Substitutions in a Minibinder Against a Roadblock/LAMTOR2 Domain

The target was a Roadblock/LAMTOR2 domain-containing protein from the Terrabacteria group.

Target sequence: MALRTLLQELILDDARAAAVGGMDGTLVEAVVKEGGVDLGRMAADLATLMKLGAFCARKLDGGDLDAVSVTMDRLALLVMALTPEHFVAVVLRAGGNVARARLAIKKRRSELVEQLT

Starting binder sequence: MSIPVKIGLEIMRILEEIREEAKELAEEGSPAGKEALEYVEFFMEILKIGIKHAKADIILLASEGALNTTKSTVSKELVSKLKSATEKIEALV

Predicted complex (target, then binder):
């Protein structure tokens, strides 16, 4: 299944956008609902966020970073590591179901990783 | 070459010097040197992303982070150079 199709499956009714990016800040693929946030333009920013999270995890002796969740007034953001080199991000509306989004990503992790290798 | 990338590369050269000083201190057993080394290497990773994508805000974040975490440990000359370069990139944000 193509990466774009897998990302479209993450666009549940509370999701506005999804993307896969590299930890080096490159964009791999992005999808967006009409009127949604263009995560493709944020790939470098999301990679920076993940590197900061990973640094914090190391300082805490917490092991490898799995995910970062950002709760905002109008949106929620979930970013999850897929491999040491890639992440997936989903933007939800305010009050969106982050746990469901996380599960949706986990269910598709091996297919997502396959498209990146 | 874009203006943010030019400034980012200047900052990278300064961070390389800071890393070298921090490494020498760490090898001598300084806990402050070891900590400075860890932080400067981390912010060099962030700086690479900023330079690669010509993102002045990311370059600034890396520069400010390196400055704040190393300024009490490394030479005042390097701190002054980094502060000056940080002001240059801040003007673009």

All structures and binding effects described here were computed, not measured.

Design 1 made the substitutions Tyr39Phe + Lys52Arg in the binder's second helix. Tyr39 lay against target Phe55, and Lys52 formed a salt bridge with target Asp24. When the pair was introduced into the starting binder, predicted binding was weakened, so the starting binder remained the running best. Phe39 and Arg52 kept the same partners, leaving the decline unexplained by the contacts.

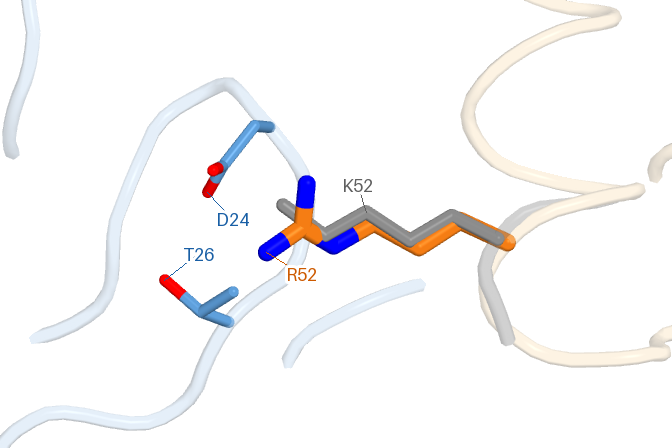
Lys52Arg near target Asp24 and Thr26, with the old side chain in gray, the new one in orange and target residues in blue. Dashes in these pictures mark polar contacts in a single prediction; the text follows the consensus of the predictions, so the two can differ.

Design 2 combined Tyr39Trp + Glu45Lys + Ile49Val + Lys52Glu. Tyr39 touched target Phe55 and Ile49 touched target Ala44 and Lys51, while Glu45 and Lys52 paired with target Lys51 and Asp24, respectively. The predicted change in binding was a large decrease, and no reliable complex emerged. Both charge reversals would turn an attraction into a repulsion, a plausible cause, although their effects could not be separated from the other changes.

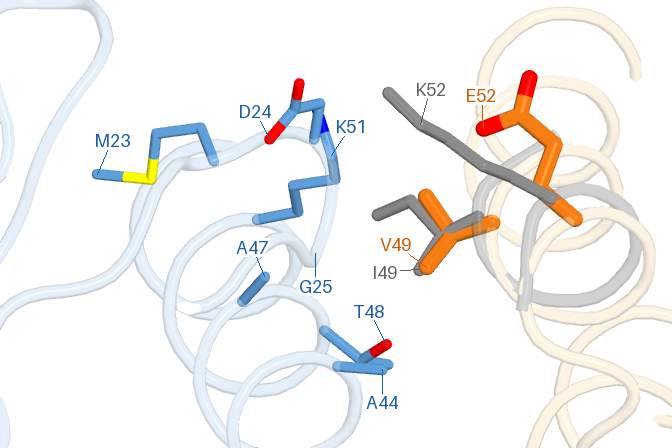
Ile49Val + Lys52Glu near target Asp24, Ala44 and Lys51.

Design 3 tested Asp57Val in the binder's third helix, where Asp57 sat close to the similarly charged target Asp45. Predicted binding after the substitution was far worse than that of the running best, and the binder's placement became uncertain. Removing a repulsion might have been expected to help, so the contacts did not account for this result.

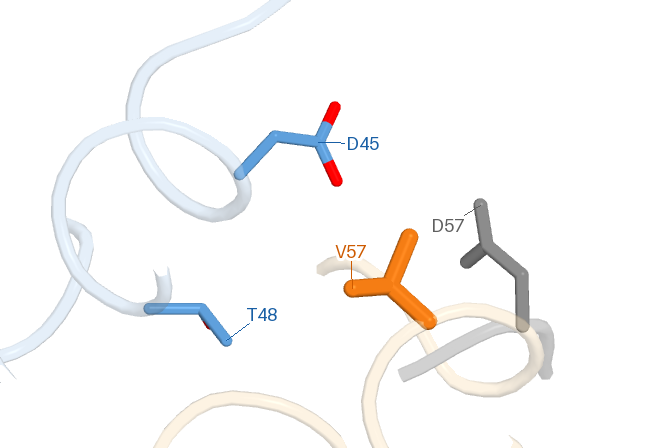
Asp57Val near target Asp45 and Thr48.

Design 4 carried Glu38Gly + Tyr39Phe + Lys52Gln + Ile58Val. Glu38 and Tyr39 rested on target Phe55, and Ile58 on target Ala44. Glu38 also formed a salt bridge with target Lys59, as Lys52 did with target Asp24. When these substitutions were introduced, predicted binding was greatly weakened, with no dependable pose. Neither glycine nor glutamine can form a salt bridge, and glycine tends to destabilize helices, so several losses may have added up.

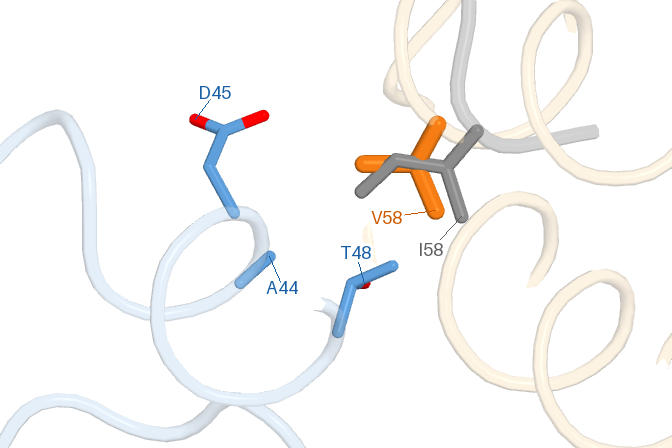
Ile58Val near target Ala44, Asp45 and Thr48.

Design 5 comprised Phe42Tyr + Glu45Asn + Ile49Leu + Ile58Val. Phe42 packed against target Lys51, Leu52 and Phe55, and Glu45 paired with target Lys51. Both isoleucines touched target Ala44, with Ile49 also reaching Lys51. The computed effect on binding was a large decrease, and the complex could not be modelled with confidence. A hydroxyl added to a nonpolar patch, a lost charge or altered packing could each have contributed.

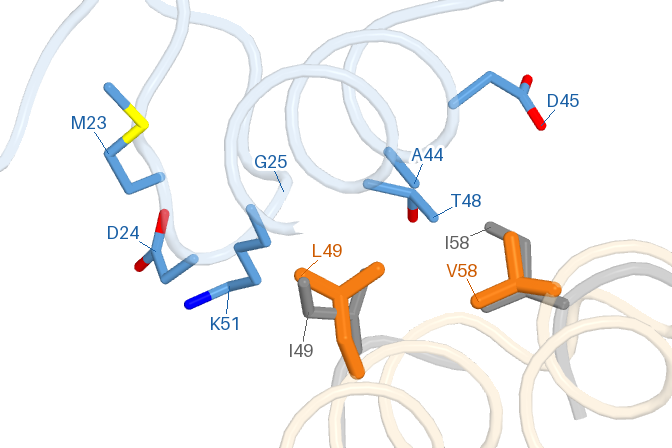
Ile49Leu + Ile58Val near target Ala44, Thr48 and Lys51.

Design 6 introduced Glu38Asp + Ile46Val + Ile49Val + Ile58Leu. Glu38 contacted target Phe55 and Lys59. Ile46 lay on target Thr48 and Lys51, Ile49 on Ala44 and Lys51, and Ile58 on Ala44. Predicted binding was worse than that of the running best, and the pose was unreliable. Each change was conservative, but together the shortened or reshaped side chains may have fitted the target's helix less closely.

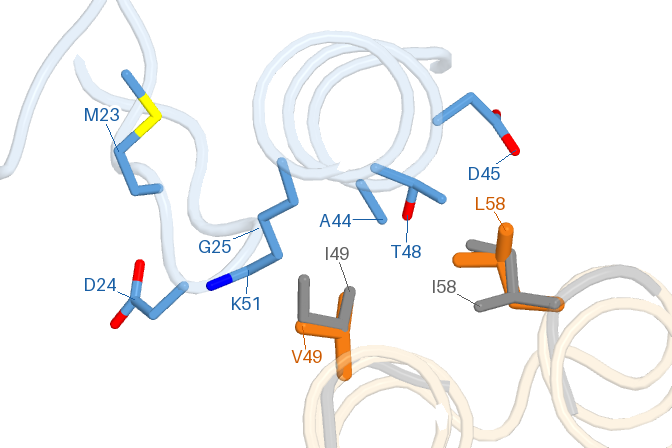
Ile49Val + Ile58Leu near target Ala44, Thr48 and Lys51.

Design 7 changed a single residue, Ile49Lys, where the isoleucine packed against target Ala44 and Lys51. When it was introduced into the running best, predicted binding was severely weakened, and no trustworthy pose was found. Lysine probably sacrificed compact nonpolar packing while bringing a positive charge close to that of target Lys51.

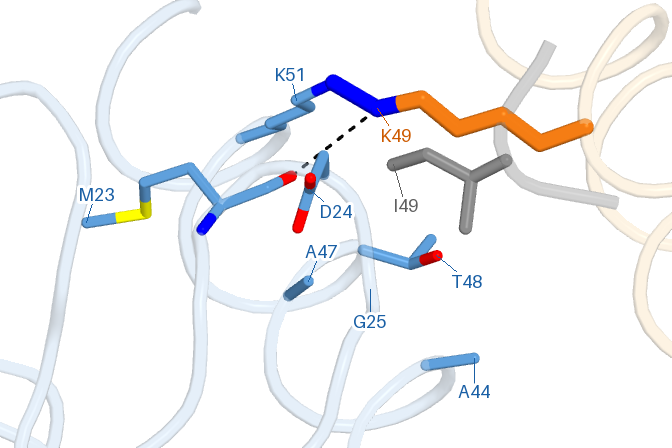
Ile49Lys near target Ala44, Ala47 and Lys51.

Design 8 tested Ile46Trp, replacing a side chain that rested on target Thr48 and Lys51. The predicted change in binding was a steep decrease, with the docking left uncertain. Tryptophan is also hydrophobic, but its broad, rigid ring system was probably too large for the space between the two helices.

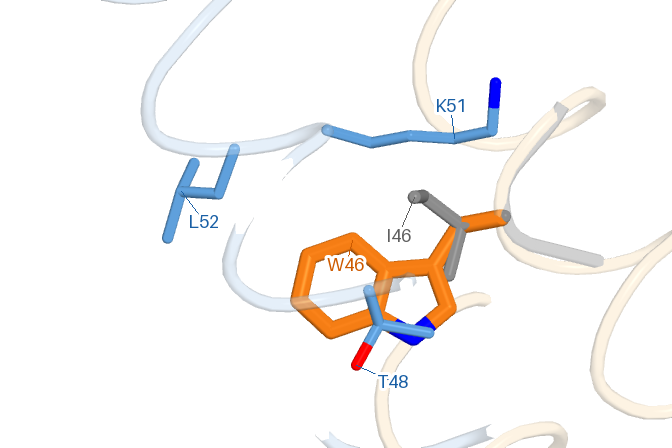
Ile46Trp near target Thr48, Lys51 and Leu52.

Design 9 made the substitution Glu45Arg at the binder residue that formed a salt bridge with target Lys51. Modelled binding was worse than that of the running best, and no well-defined complex resulted. Arginine would face a like charge, so the loss of that attraction was the likely reason.

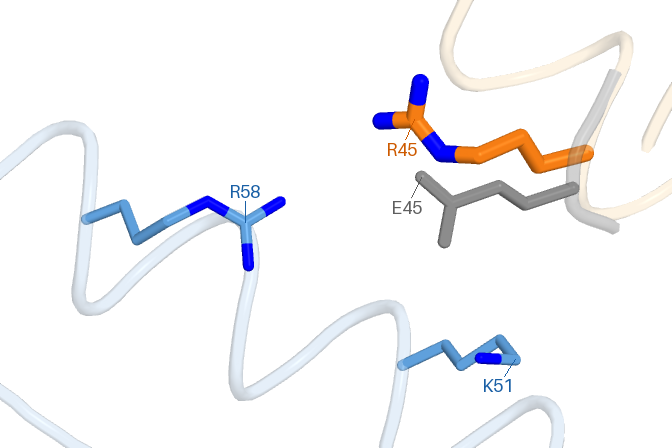
Glu45Arg near target Lys51 and Arg58.

Design 10 examined Glu38Asp alone. Glu38 lay against target Phe55 and paired with target Lys59. When the substitution was introduced, predicted binding was weakened and the pose became doubtful. Aspartate keeps the charge but is one methylene group shorter, and in this setting it may have reached its partners less easily.

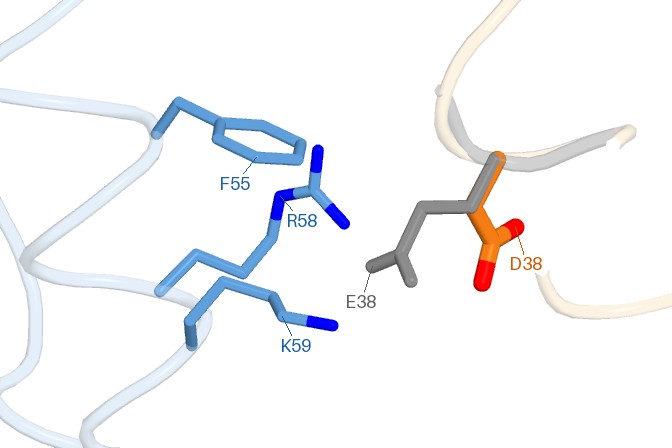
Glu38Asp, laid onto the earlier design's pose, near target Phe55, Arg58 and Lys59.

Design 11 combined Glu38Asp + Phe42Leu. Glu38 contacted target Phe55 and Lys59, and Phe42 covered target Lys51, Leu52 and Phe55. The predicted change in binding was an increase, and this design became the running best. Asp38 kept both of its partners, whereas Leu42 touched only Phe55. Binder Ile46 shifted from target Lys51 to Leu52, and Ile49 gained contact with target Ala47. Since only Phe42Leu distinguished this design from design 10, leucine was beneficial alongside Asp38, perhaps because its smaller side chain let the helix settle differently. It was not tested without Asp38.

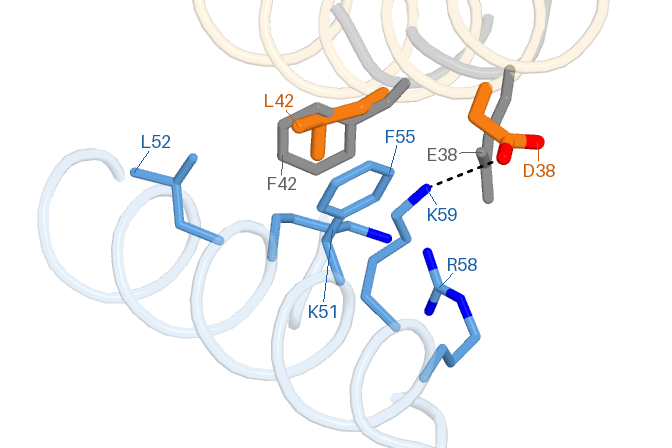
Glu38Asp + Phe42Leu near target Lys51, Leu52, Phe55 and Lys59.

Design 12 added Ile49Glu + Lys52Ala to this new running best. Ile49 now touched target Asp24, Ala44, Ala47 and Lys51, and Lys52 paired with Asp24. Predicted binding was far worse than that of the running best, with no credible pose. The pair put a negative charge near target Asp24 while removing that residue's positive partner, and probably gave up nonpolar packing as well.

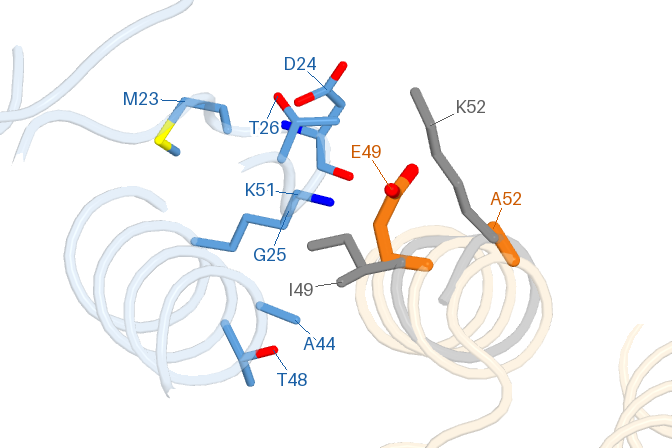
Ile49Glu + Lys52Ala near target Asp24, Ala44 and Lys51.

Design 13 carried Asp38Val + Ile49Thr. Asp38 contacted target Phe55 and Lys59, and Ile49 lay among target Asp24, Ala44, Ala47 and Lys51. When the pair was introduced, predicted binding was weakened. Val38 still touched Phe55 but could not pair with Lys59. Thr49 traded the isoleucine's packing for a hydrogen bond to Lys51, and binder Glu45 lost its salt bridge to that lysine. The new hydrogen bond apparently did not repay these losses.

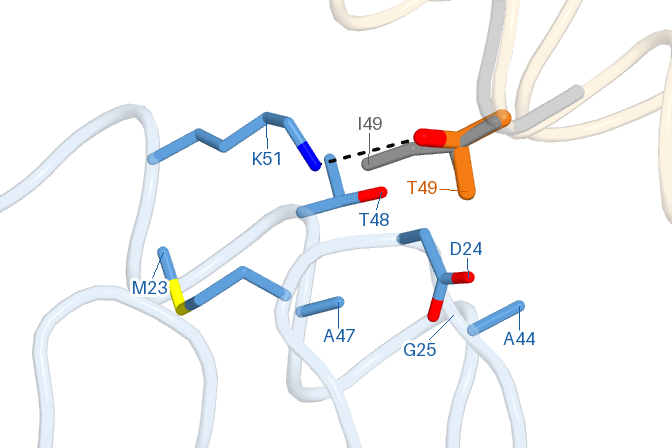
Ile49Thr near target Asp24, Ala44, Ala47 and Lys51.

Design 14 comprised Asp38Pro + Glu45Gly + Lys52Leu + Ile58Val. The first three residues formed salt bridges with target Lys59, Lys51 and Asp24, respectively. Asp38 also touched target Phe55, and Ile58 touched target Ala44. The computed change in binding was a large decrease, without a reliable pose. Removing those charges while placing proline and glycine in the same helix probably harmed both the interface and the fold.

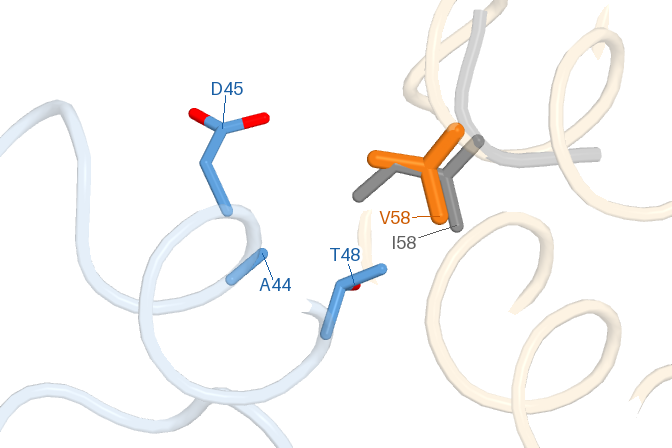
Ile58Val near target Ala44, Asp45 and Thr48.

Design 15 tested Lys55Arg in the loop between the binder's second and third helices. Lys55 lay against target Ala44 and paired with target Asp45. Predicted binding was better than that of the running best, and the substitution was carried forward. Arg55 kept the salt bridge but no longer packed on Ala44, while binder Leu42 gained contact with target Leu52. Arginine's guanidinium group may have engaged the carboxylate more effectively, possibly with a small adjustment of the whole interface.

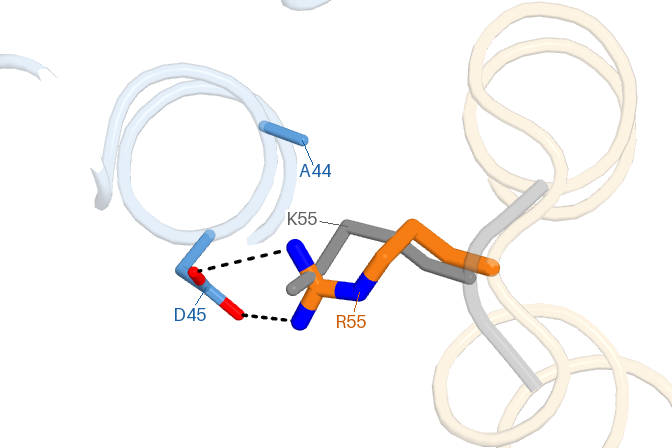
Lys55Arg near target Ala44 and Asp45.

Design 16 introduced Leu42Gln + Ile58Phe. Leu42 packed against target Leu52 and Phe55, and Ile58 against target Ala44. When these were added to the running best, predicted binding was greatly weakened, and the binder could not be placed with confidence. A polar amide on a hydrophobic patch, or a bulky ring crowding Ala44, could have been responsible.

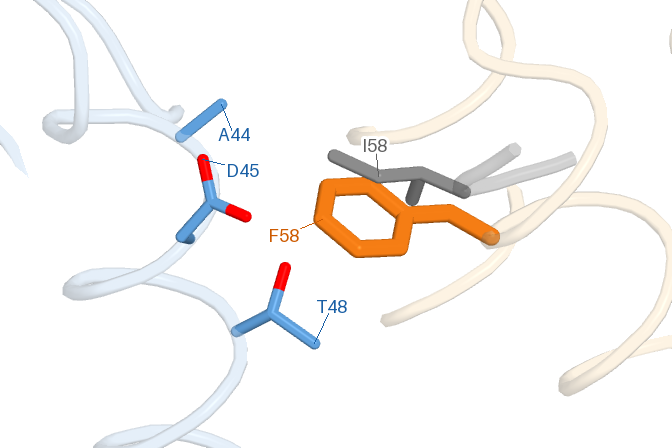
Ile58Phe near target Ala44, Asp45 and Thr48.

Design 17 combined Asp38Glu + Leu42Val + Arg55Lys + Asp57Ser. Asp38 contacted target Phe55 and Lys59, and Leu42 touched target Leu52 and Phe55. Arg55 paired with target Asp45, near which Asp57 also sat. The predicted change in binding was a decrease. Glu38 and Lys55 kept the existing partners, Val42 lost Leu52, and Ser57 made no steady contact. Reduced packing and the return to lysine may have outweighed any relief from charge repulsion.

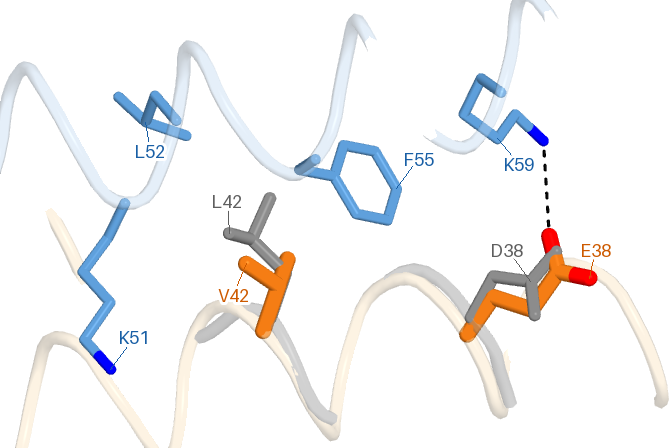
Asp38Glu + Leu42Val near target Leu52, Phe55 and Lys59.

Design 18 carried His53Asn + Leu61Phe + Val79Thr + Ala91Lys. His53 hydrogen-bonded to the backbone of target Asp24 and Gly25 and packed against Gly25, Thr26 and Ala44. Leu61, in the third helix, and Val79 and Ala91, in the fourth, had no persistent target contact. Predicted binding was better than that of the running best, and all four substitutions were kept. Asn53 retained the Asp24 hydrogen bond and the packing on Gly25 and Ala44. Phe61 reached target Thr48 and Leu52, while Thr79 and Lys91 still made no steady contact. The added aromatic packing was a plausible source of the gain, but no design isolated it.

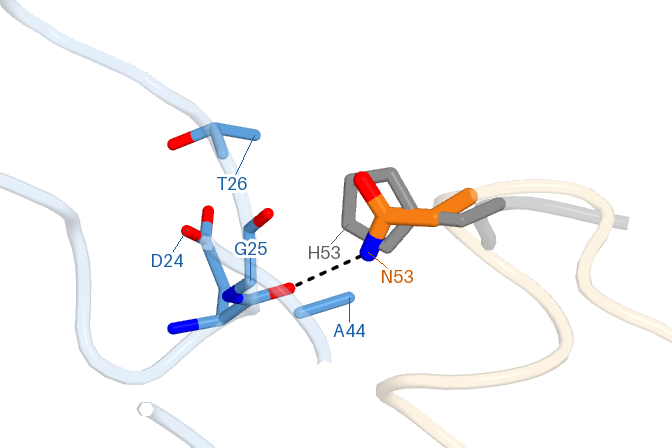
His53Asn near target Asp24, Gly25, Thr26 and Ala44.

Design 19 tested Leu42Ala, where the leucine lay on target Leu52 and Phe55. When it was introduced into the running best, predicted binding was weakened. Ala42 touched only Phe55. Like valine in design 17, it was probably too short to fill the space beside Leu52.

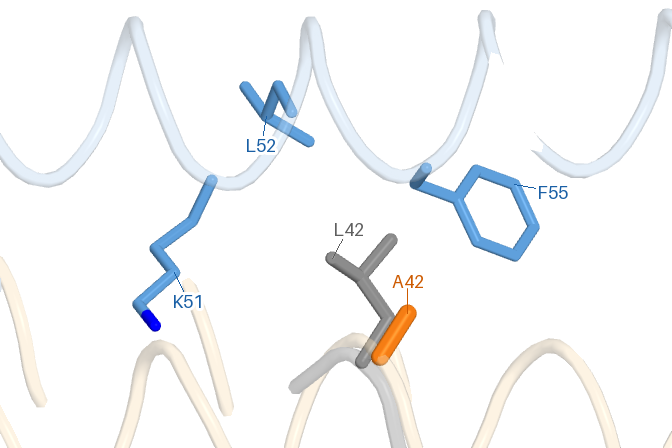
Leu42Ala near target Lys51, Leu52 and Phe55.

The best design overall was design 18, which differed from the start by Glu38Asp + Phe42Leu + His53Asn + Lys55Arg + Leu61Phe + Val79Thr + Ala91Lys. Its interface was modelled with confidence, and its predicted binding was far better than that of the starting binder.

Final binder sequence: MSIPVKIGLEIMRILEEIREEAKELAEEGSPAGKEALDYVELFMEILKIGIKNARADIILFASEGALNTTKSTVSKELTSKLKSATEKIEKLV

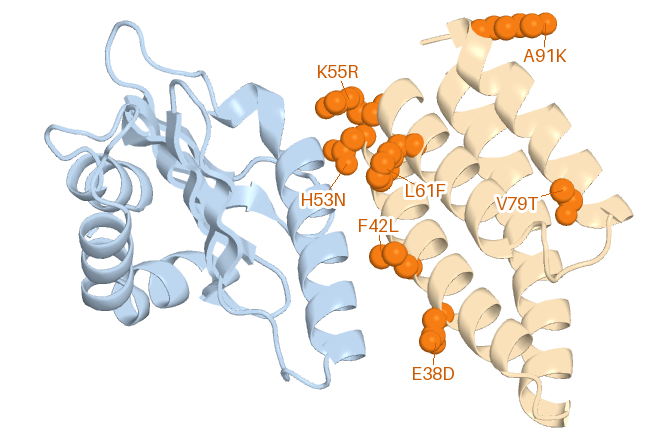
The whole final complex, with the target in pale blue, the binder in pale orange and the side chains that differ from the start as orange spheres.

For this target, the predictions favored a closely fitted hydrophobic strip along the helix bearing target Ala44, Ala47, Thr48, Leu52 and Phe55. Medium-sized aliphatic side chains supplied most of it: binder Leu42, Ile46, Ile49 and Ile58. Binder Tyr39 and Phe61 added aromatic packing against target Phe55 and against target Thr48 and Leu52, respectively.

Around this strip, the predictions favored complementary charges: acidic residues at binder positions 38 and 45 for target Lys59 and Lys51, lysine at 52 for target Asp24, and arginine at 55 for target Asp45. A polar side chain at binder position 53 bonded to the backbone of the target's Asp24 loop. Aspartate at 38 was favorable only in company with Leu42.

The predictions disfavored reversed charges, charged or polar residues at binder position 49, great bulk at 46, and very small or polar side chains at 42, although some of these were tested only in combination. Even binder Asp57, despite its like-charged neighbor on the target, was better retained than replaced with valine.